# Designing a minibinder against minor tail protein U

The target is minor tail protein U from Pasteurellaceae, possibly a single domain of it.

Target sequence: MLIHNKIRQEVINFLSGEIEEVTYFHNGLPKILNLDDELPMIAVYLNGAEGQPVTIGNIEWEADLVILTYLPFHQGEAVLDELNEKINQAILFHDFDNFSLTADFNQSYDYEYDTENNAWVSSALTYRVRYQFQTLNHKENANV

Starting binder: SAEARREEAIRNIRFILSTFERVVEQHNADPEIARKAREVAARGLETAAEEEVLSALRRYYREIRAQ

Predicted structure:
């Protein structure tokens, strides 16, 4: 869905200005094969999108917004946790244009390790988000 | 249950405030902003008004970022 690309790009544009420690930003799930050449990285993707009709021609969607952070393995969990604290604060207190958070906190925070090559350590921050799709006239009436 | 939802909202308000106070400190913002945030959170705790607290603190966050 085109709205998913807009959401991922908006989050990337925002985080690239907020998190100066990260050089690489990926729109969607990154390819594992070349990940160690692009660290530190943040990747943004959406998962589990479900829609319900709310008005004629409008569907309200809910999905998991996932913020993946990859660091070089030697930096460890503590550096990762510091970065994710900054990410969480920034997302919690920012008003996004293309979506809203349905829960005001991250739903989960998970670690993953590169057990094959010991090249990276990663985290996943998951948020529940809500957005509408195919809204034709809402911006002209958005003063409500 | 309604009782469980109220307790969750109270926990969330405390978390939001604690997180916001860290933002104030990390950005070296005016301590008065943290005091205002504490006052809004205190009122929100009385009614379990989680969304109202978050909305107010997002406005204060924008003030911090505009400086």
């Amino acid at each position: 869905m085109l709205i998913h690309n807009k959401i991922r790009q908006e989050v990337i544009n925002f985080l690239s200005g907020e998190i100066e420690e990260v050089t690489y930003f990926h729109n969607g799930l990154p390819k594992i094969l070349n990940l160690d050449d692009e660290l530190p990285m943040i990747a943004v993707y959406l998962n589990g999108a479900e829609g319900q009709p709310v008005t004629i021609g409008n569907i309200e969607w809910e999905a998991d917004l996932v913020i993946l952070t990859y660091l070089p393995f030697h930096q460890g969990e503590a550096v990762l946790d510091e970065l994710n604290e900054k990410i969480n604060q920034a997302i919690l207190f920012h008003d996004f244009d293309n979506f809203s958070l349905t829960a005001d906190f991250n739903q989960s925070y998970d670690y993953e390790y590169d057990t094959e090559n010991n090249a990276w350590v990663s985290s996943a921050l998951t948020y529940r988000v809500r957005y509408q799709f195919q809204t034709l006239n809402h911006k002209e009436n958005a003063n409500v | 249950s309604a009782e469980a939802r109220r307790e969750e909202a109270i926990r969330n308000i405390r978390f939001i405030l604690s997180t916001f106070e860290r933002v104030v400190e990390q950005h070296n913002a005016d301590p008065e902003i943290a005091r205002k945030a504490r006052e809004v959170a205190a009122r929100g705790l009385e009614t379990a008004a989680e969304e109202e607290v978050l909305s107010a603190l997002r406005r204060y966050y924008r003030e911090i970022r505009a400086q």

All structures and outcomes here are predictions from a structural model, plausible but untested by experiment.

1. We begin with R58Y and Y61L, both in the binder's third helix. Arg58 hydrogen-bonds to the backbone of target Leu92, Tyr61 to target Glu18, and both lean against target Phe93. In predicted binding, the advantage goes overwhelmingly to the parent, here the starting design. The variant cannot be placed reliably on the target. Losing those hydrogen bonds may be responsible, but we cannot divide the blame between the replacements.

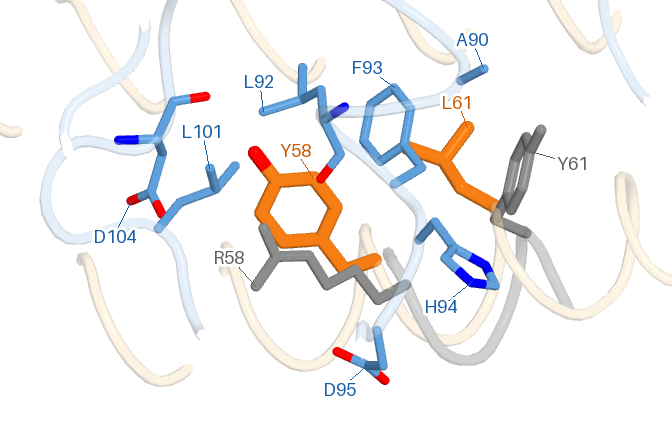
R58Y and Y61L overlaid on the parent's pose near target Leu92, Phe93 and Asp95, with old side chains gray, new ones orange and target residues blue. The close-ups each come from a single predicted structure, whose polar contacts are dashed; a bond that most other predictions lack is treated as absent in the text.

2. F20H replaces a phenylalanine in the first helix that rests against target Phe93. It likely makes a much looser binder than the parent, and no dependable pose emerges. Histidine keeps a ring, but a smaller, more polar one, probably a poor partner for a hydrophobic side chain.

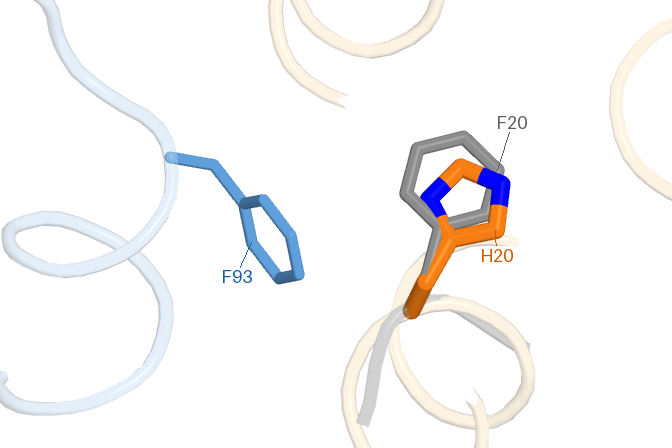
F20H overlaid on the parent's pose beside target Phe93.

3. R65F changes the arginine near the end of the third helix that forms a salt bridge with target Glu18. With phenylalanine there, predicted affinity falls sharply and the binder's placement becomes uncertain. A neutral ring cannot pair with a carboxylate, which suggests that the salt bridge is an important anchor.

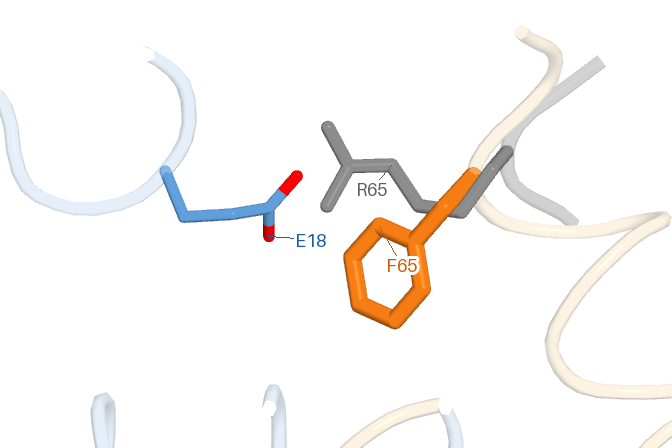
R65F overlaid on the parent's pose beside target Glu18.

4. R58A trims the arginine that reaches the target's Leu92 backbone and Phe93 ring. Once it is made, the modelled interaction is severely undermined, with no trustworthy pose. A methyl group offers neither reach nor a hydrogen-bond donor, and the binder seems to depend on one or both here.

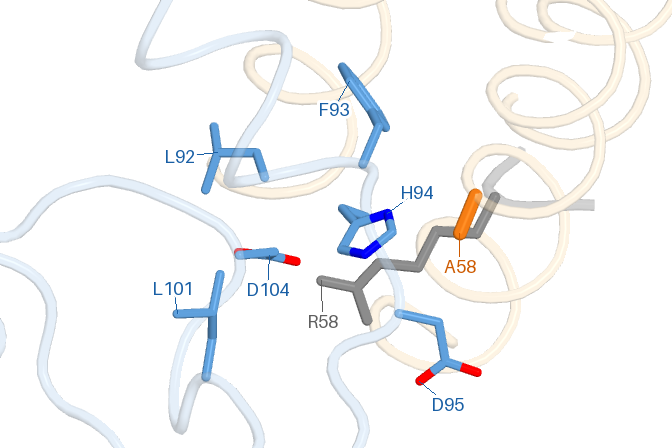
R58A with target Leu92, Phe93, His94 and Asp95.

5. F20I puts a branched aliphatic side chain in place of the ring that meets target Phe93. The predicted advantage lies with the parent, though by less than with histidine. The pose is again uncertain. Hydrophobicity appears to help, but the size and flat face of phenylalanine probably matter too.

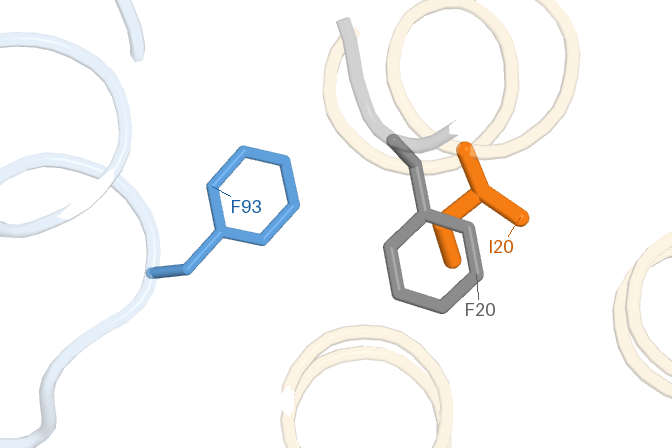
F20I beside target Phe93.

6. I16Y enlarges a first-helix residue that touches both Phe93 and Phe105 of the target. The variant is likely neither tighter nor looser than the parent, which we keep. Tyr16 contacts target Leu92 instead, so one nonpolar contact may simply be compensating for those lost.

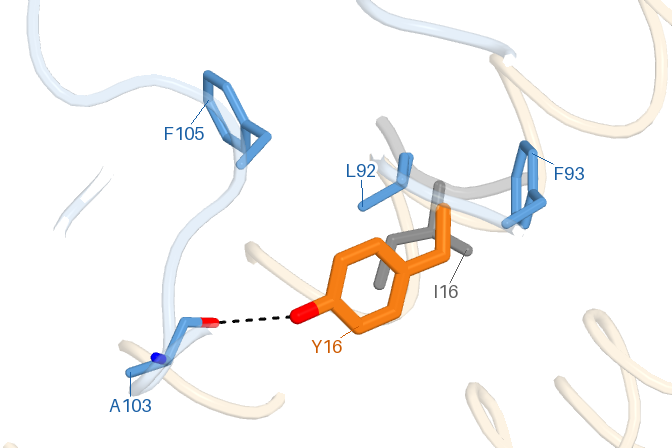
I16Y among target Leu92, Phe93 and Phe105.

7. F15Y adds a hydroxyl to the first-helix ring lying against target Phe105. Predicted affinity rises substantially, and this variant becomes the parent. Tyr15 still meets Phe105 and now also hydrogen-bonds to target Asn88. The gain plausibly comes from adding a polar interaction without giving up any aromatic packing.

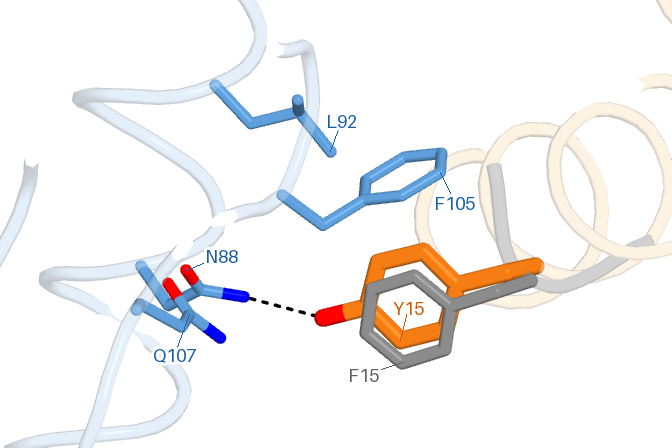
F15Y with target Asn88, Leu92, Phe105 and Gln107.

8. R5E reverses a charge near the binder's N terminus, where Arg5 has no consistent contact with the target. The computed interaction is preserved at about the parent's level, and the replacement is not carried forward. Glu5 has no stable partner on the target either, presumably because this position lies outside the interface.

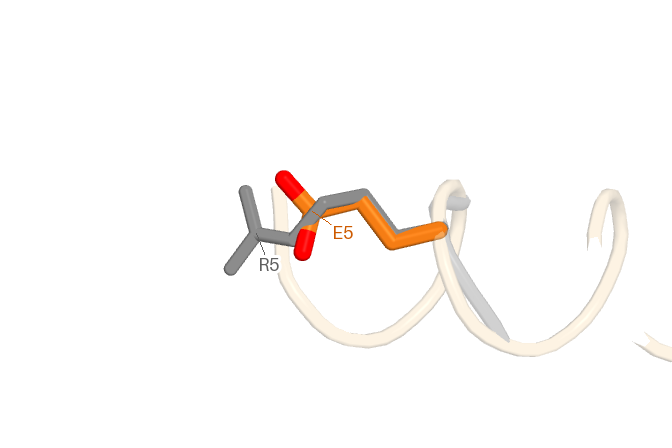
R5E with the parent overlaid on the variant's pose, and no target residue close enough to show.

9. R58Y now comes on its own. In the current parent, Arg58 hydrogen-bonds to the target's Leu92 backbone, touches Phe93 and His94, and forms a salt bridge with Asp95. Predicted binding favors the parent by a wide margin, and the variant finds no reliable pose. Tyrosine is therefore damaging even with the binder's Tyr61 intact, probably because a rigid, neutral ring cannot reproduce arginine's polar contacts along this stretch.

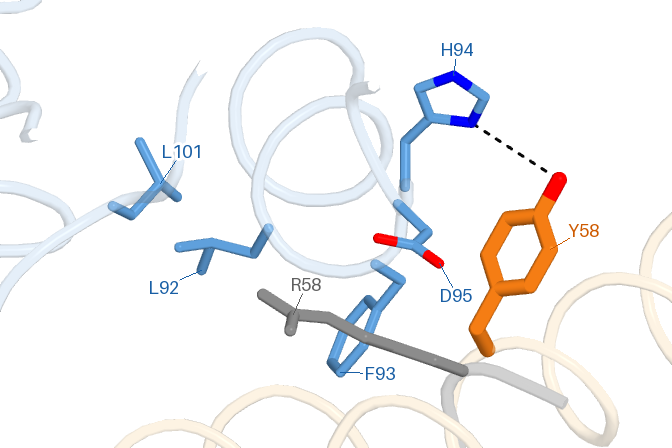
R58Y with target Leu92, Phe93, His94 and Asp95.

10. T19V swaps a hydroxyl for a methyl on a first-helix residue nestled against target Leu92 and Phe93. This likely leaves binding about as tight as before, so Thr19 stays. Val19 keeps those neighbors and adds target Gln89, while the binder's Leu54 loses touch with Leu92. Shape seems to count for more here than the hydroxyl does.

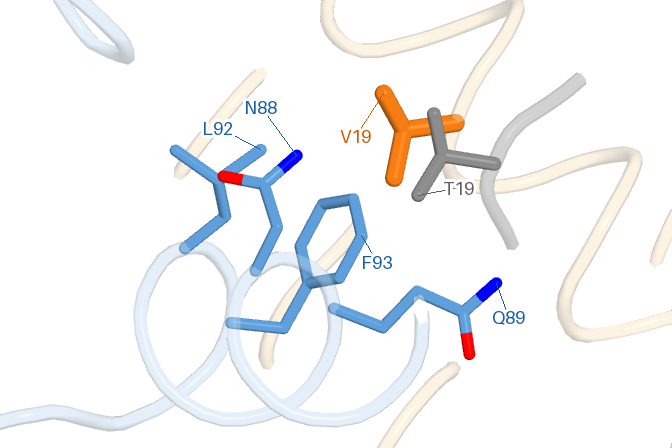
T19V with target Asn88, Gln89, Leu92 and Phe93.

11. E8R and V23A arrive together in the first helix. Glu8 makes no persistent contact, whereas Val23 sits against target Gln89 and Phe93. With both in place, predicted affinity rises, and the pair is carried forward. Arg8 reaches target Ala103 and forms a salt bridge with Asp104. Ala23 touches only Gln89, which the binder's Tyr61 now contacts too. The new charge pair could help, as could the room left by alanine, but neither replacement is tested alone.

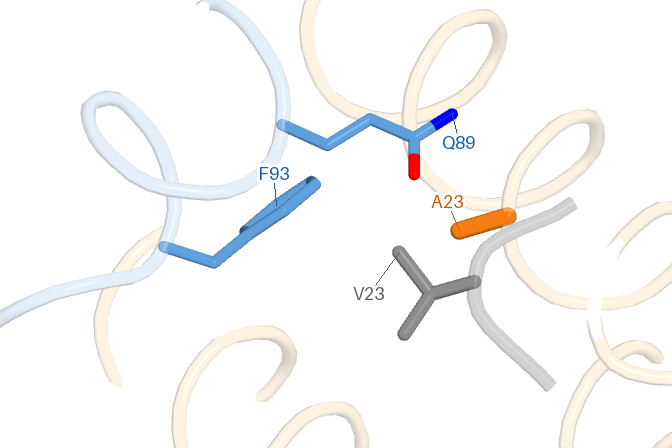
V23A, one of the two replacements, beside target Gln89 and Phe93.

12. R8W and R65Y replace the arginines that pair with target Asp104 and Glu18, respectively; Arg8 also touches target Ala103. Once both are made, the modelled interaction is badly weakened and the pose is unresolved. Neither aromatic can form a salt bridge. The result agrees with R65F, but it does not tell us what Trp8 would do by itself.

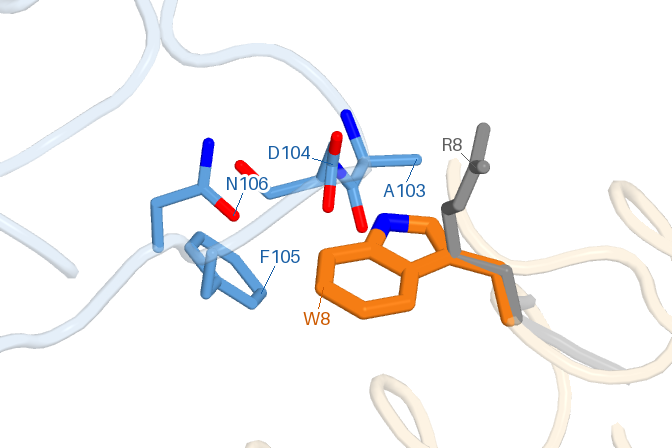
R8W, one of the two replacements, overlaid on the parent's pose near target Ala103, Asp104 and Phe105.

13. Y61I removes the third-helix ring that now spans target Gln89 and Phe93. The parent has the advantage in predicted binding. Ile61 retains only the Phe93 contact, and although the binder's Leu57 gains a contact with that ring, it apparently does not compensate. Isoleucine is probably too short to cover the same surface.

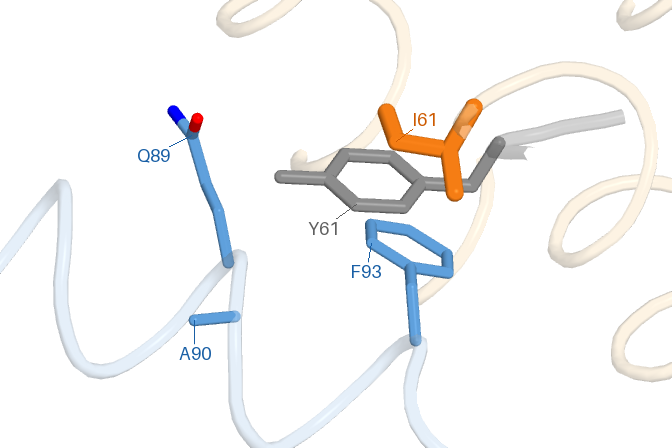
Y61I with target Gln89, Ala90 and Phe93.

14. Q26N shortens by a methylene the first-helix side chain that hydrogen-bonds to target Gln89. The variant is expected to bind neither more nor less tightly, and Gln26 is retained. Asn26 only grazes target Glu85 and Gln89, and the binder's Tyr61 loses its contact with Gln89. The contacts alone do not explain why these losses cost so little.

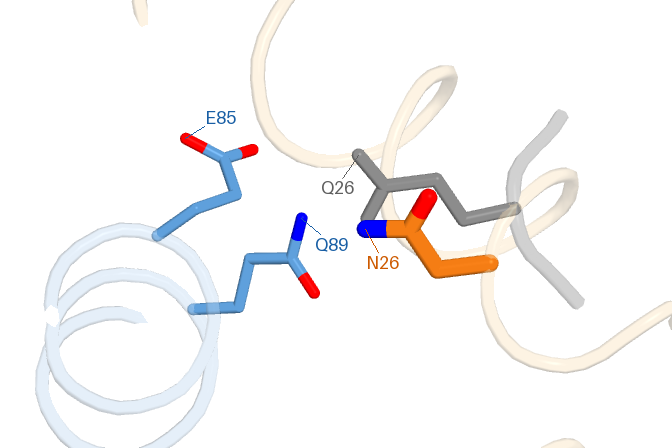
Q26N beside target Glu85 and Gln89.

15. Q26V and R58N alter one residue on each of the two contacting helices. Gln26 hydrogen-bonds to target Gln89, while Arg58 bonds to the target backbone at Leu92 and His94 and lies along Phe93 and His94. Predicted affinity drops steeply, and the model cannot settle on a placement. Earlier results make the shorter, uncharged Asn58 the natural suspect, although Val26 may contribute.

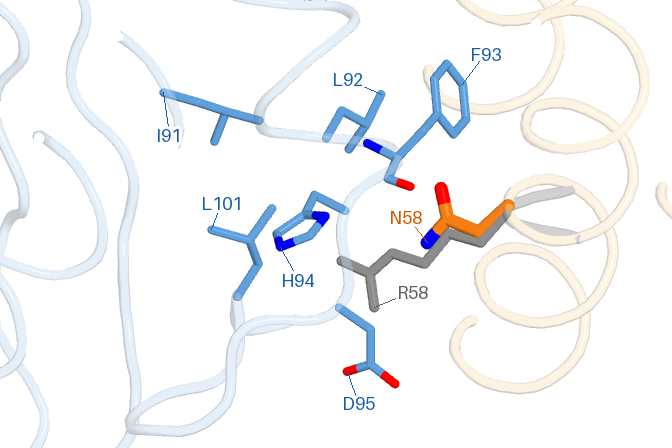
R58N, one of the two replacements, overlaid on the parent's pose near target Leu92, Phe93, His94 and Asp95.

16. H27Y changes a first-helix histidine that only brushes target Gln89. Once it is made, the computed interaction is strengthened, giving us a new parent. Tyr27 lies against target Lys86, and the binder's Gln26 now touches Lys86 too and hydrogen-bonds to the backbone of target Glu82. The binder's Arg58 gains contact with target Asp95 but releases the Leu92 backbone. The larger ring probably suits the aliphatic stem of the lysine and extends the interface along the target helix.

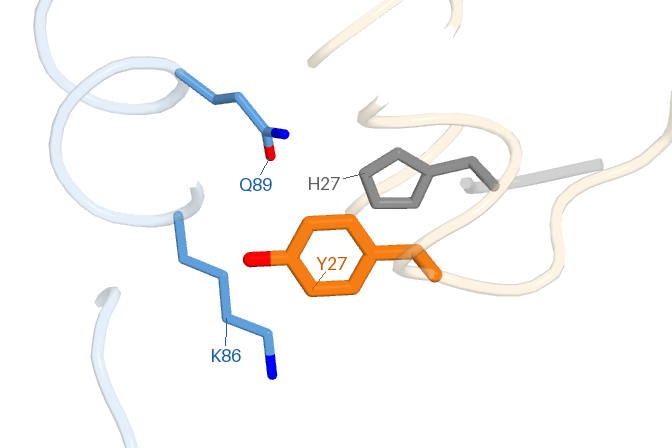
H27Y beside target Lys86 and Gln89.

17. R58W puts an indole where arginine touches target Phe93 and Asp95 and hydrogen-bonds to the His94 backbone. Predicted binding favors the parent, so Arg58 stays. Trp58 keeps only the Phe93 contact, and the binder's Gln26 loses its bond to the backbone of target Glu82. Bulk can evidently cover the ring, but seems no substitute for arginine's polar reach into the loop.

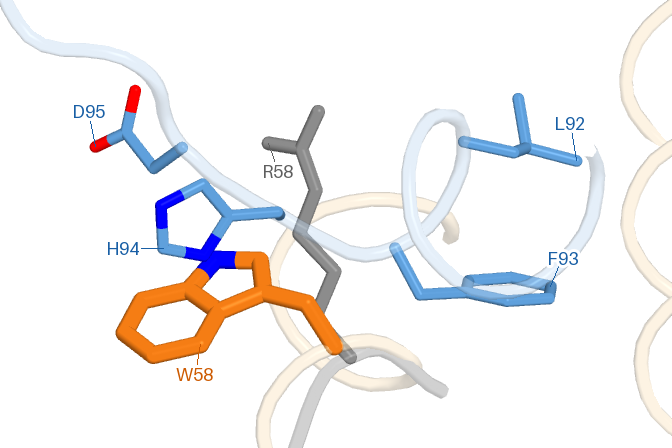
R58W with target Leu92, Phe93, His94 and Asp95.

The best design overall is variant 16, which carries E8R, F15Y, V23A and H27Y. It is predicted to bind far better than the starting design, and its interface is modelled with confidence.

Final binder: SAEARRERAIRNIRYILSTFERAVEQYNADPEIARKAREVAARGLETAAEEEVLSALRRYYREIRAQ

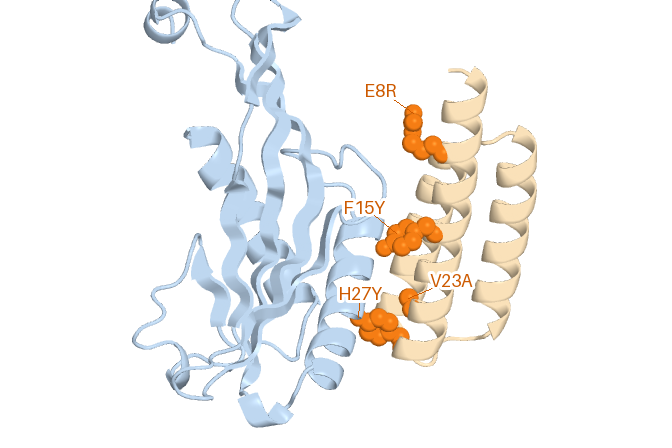
The final complex, with the target pale blue, the binder pale orange and side chains that differ from the start as orange spheres.

The predictions favor a binder that surrounds target Phe93 with nonpolar surface, supplied here by Ile16, Thr19, Phe20, Leu54, Leu57 and Tyr61. Binder positions 20 and 61 prefer their large aromatic rings, while 16 accepts tyrosine and 19 valine without gain. At the edges, tyrosine is favored at 15, where it covers target Phe105 and finally hydrogen-bonds to Asn88 and Asn106, and at 27, against target Lys86.

Around this core, the models favor long polar side chains: Arg58 for the target's His94 backbone and Asp95, and Arg65 for target Glu18. Binder Arg22 pairs with target Glu85 but is never varied, and Gln26 can shorten to asparagine, at least before Tyr27 is present. Arg8 and Ala23 are supported only as a pair, and the Arg8 salt bridge is absent from the final model. The changes to avoid are exchanging Arg58 or Arg65 for neutral residues, even large aromatics, and putting smaller side chains at 20 or 61.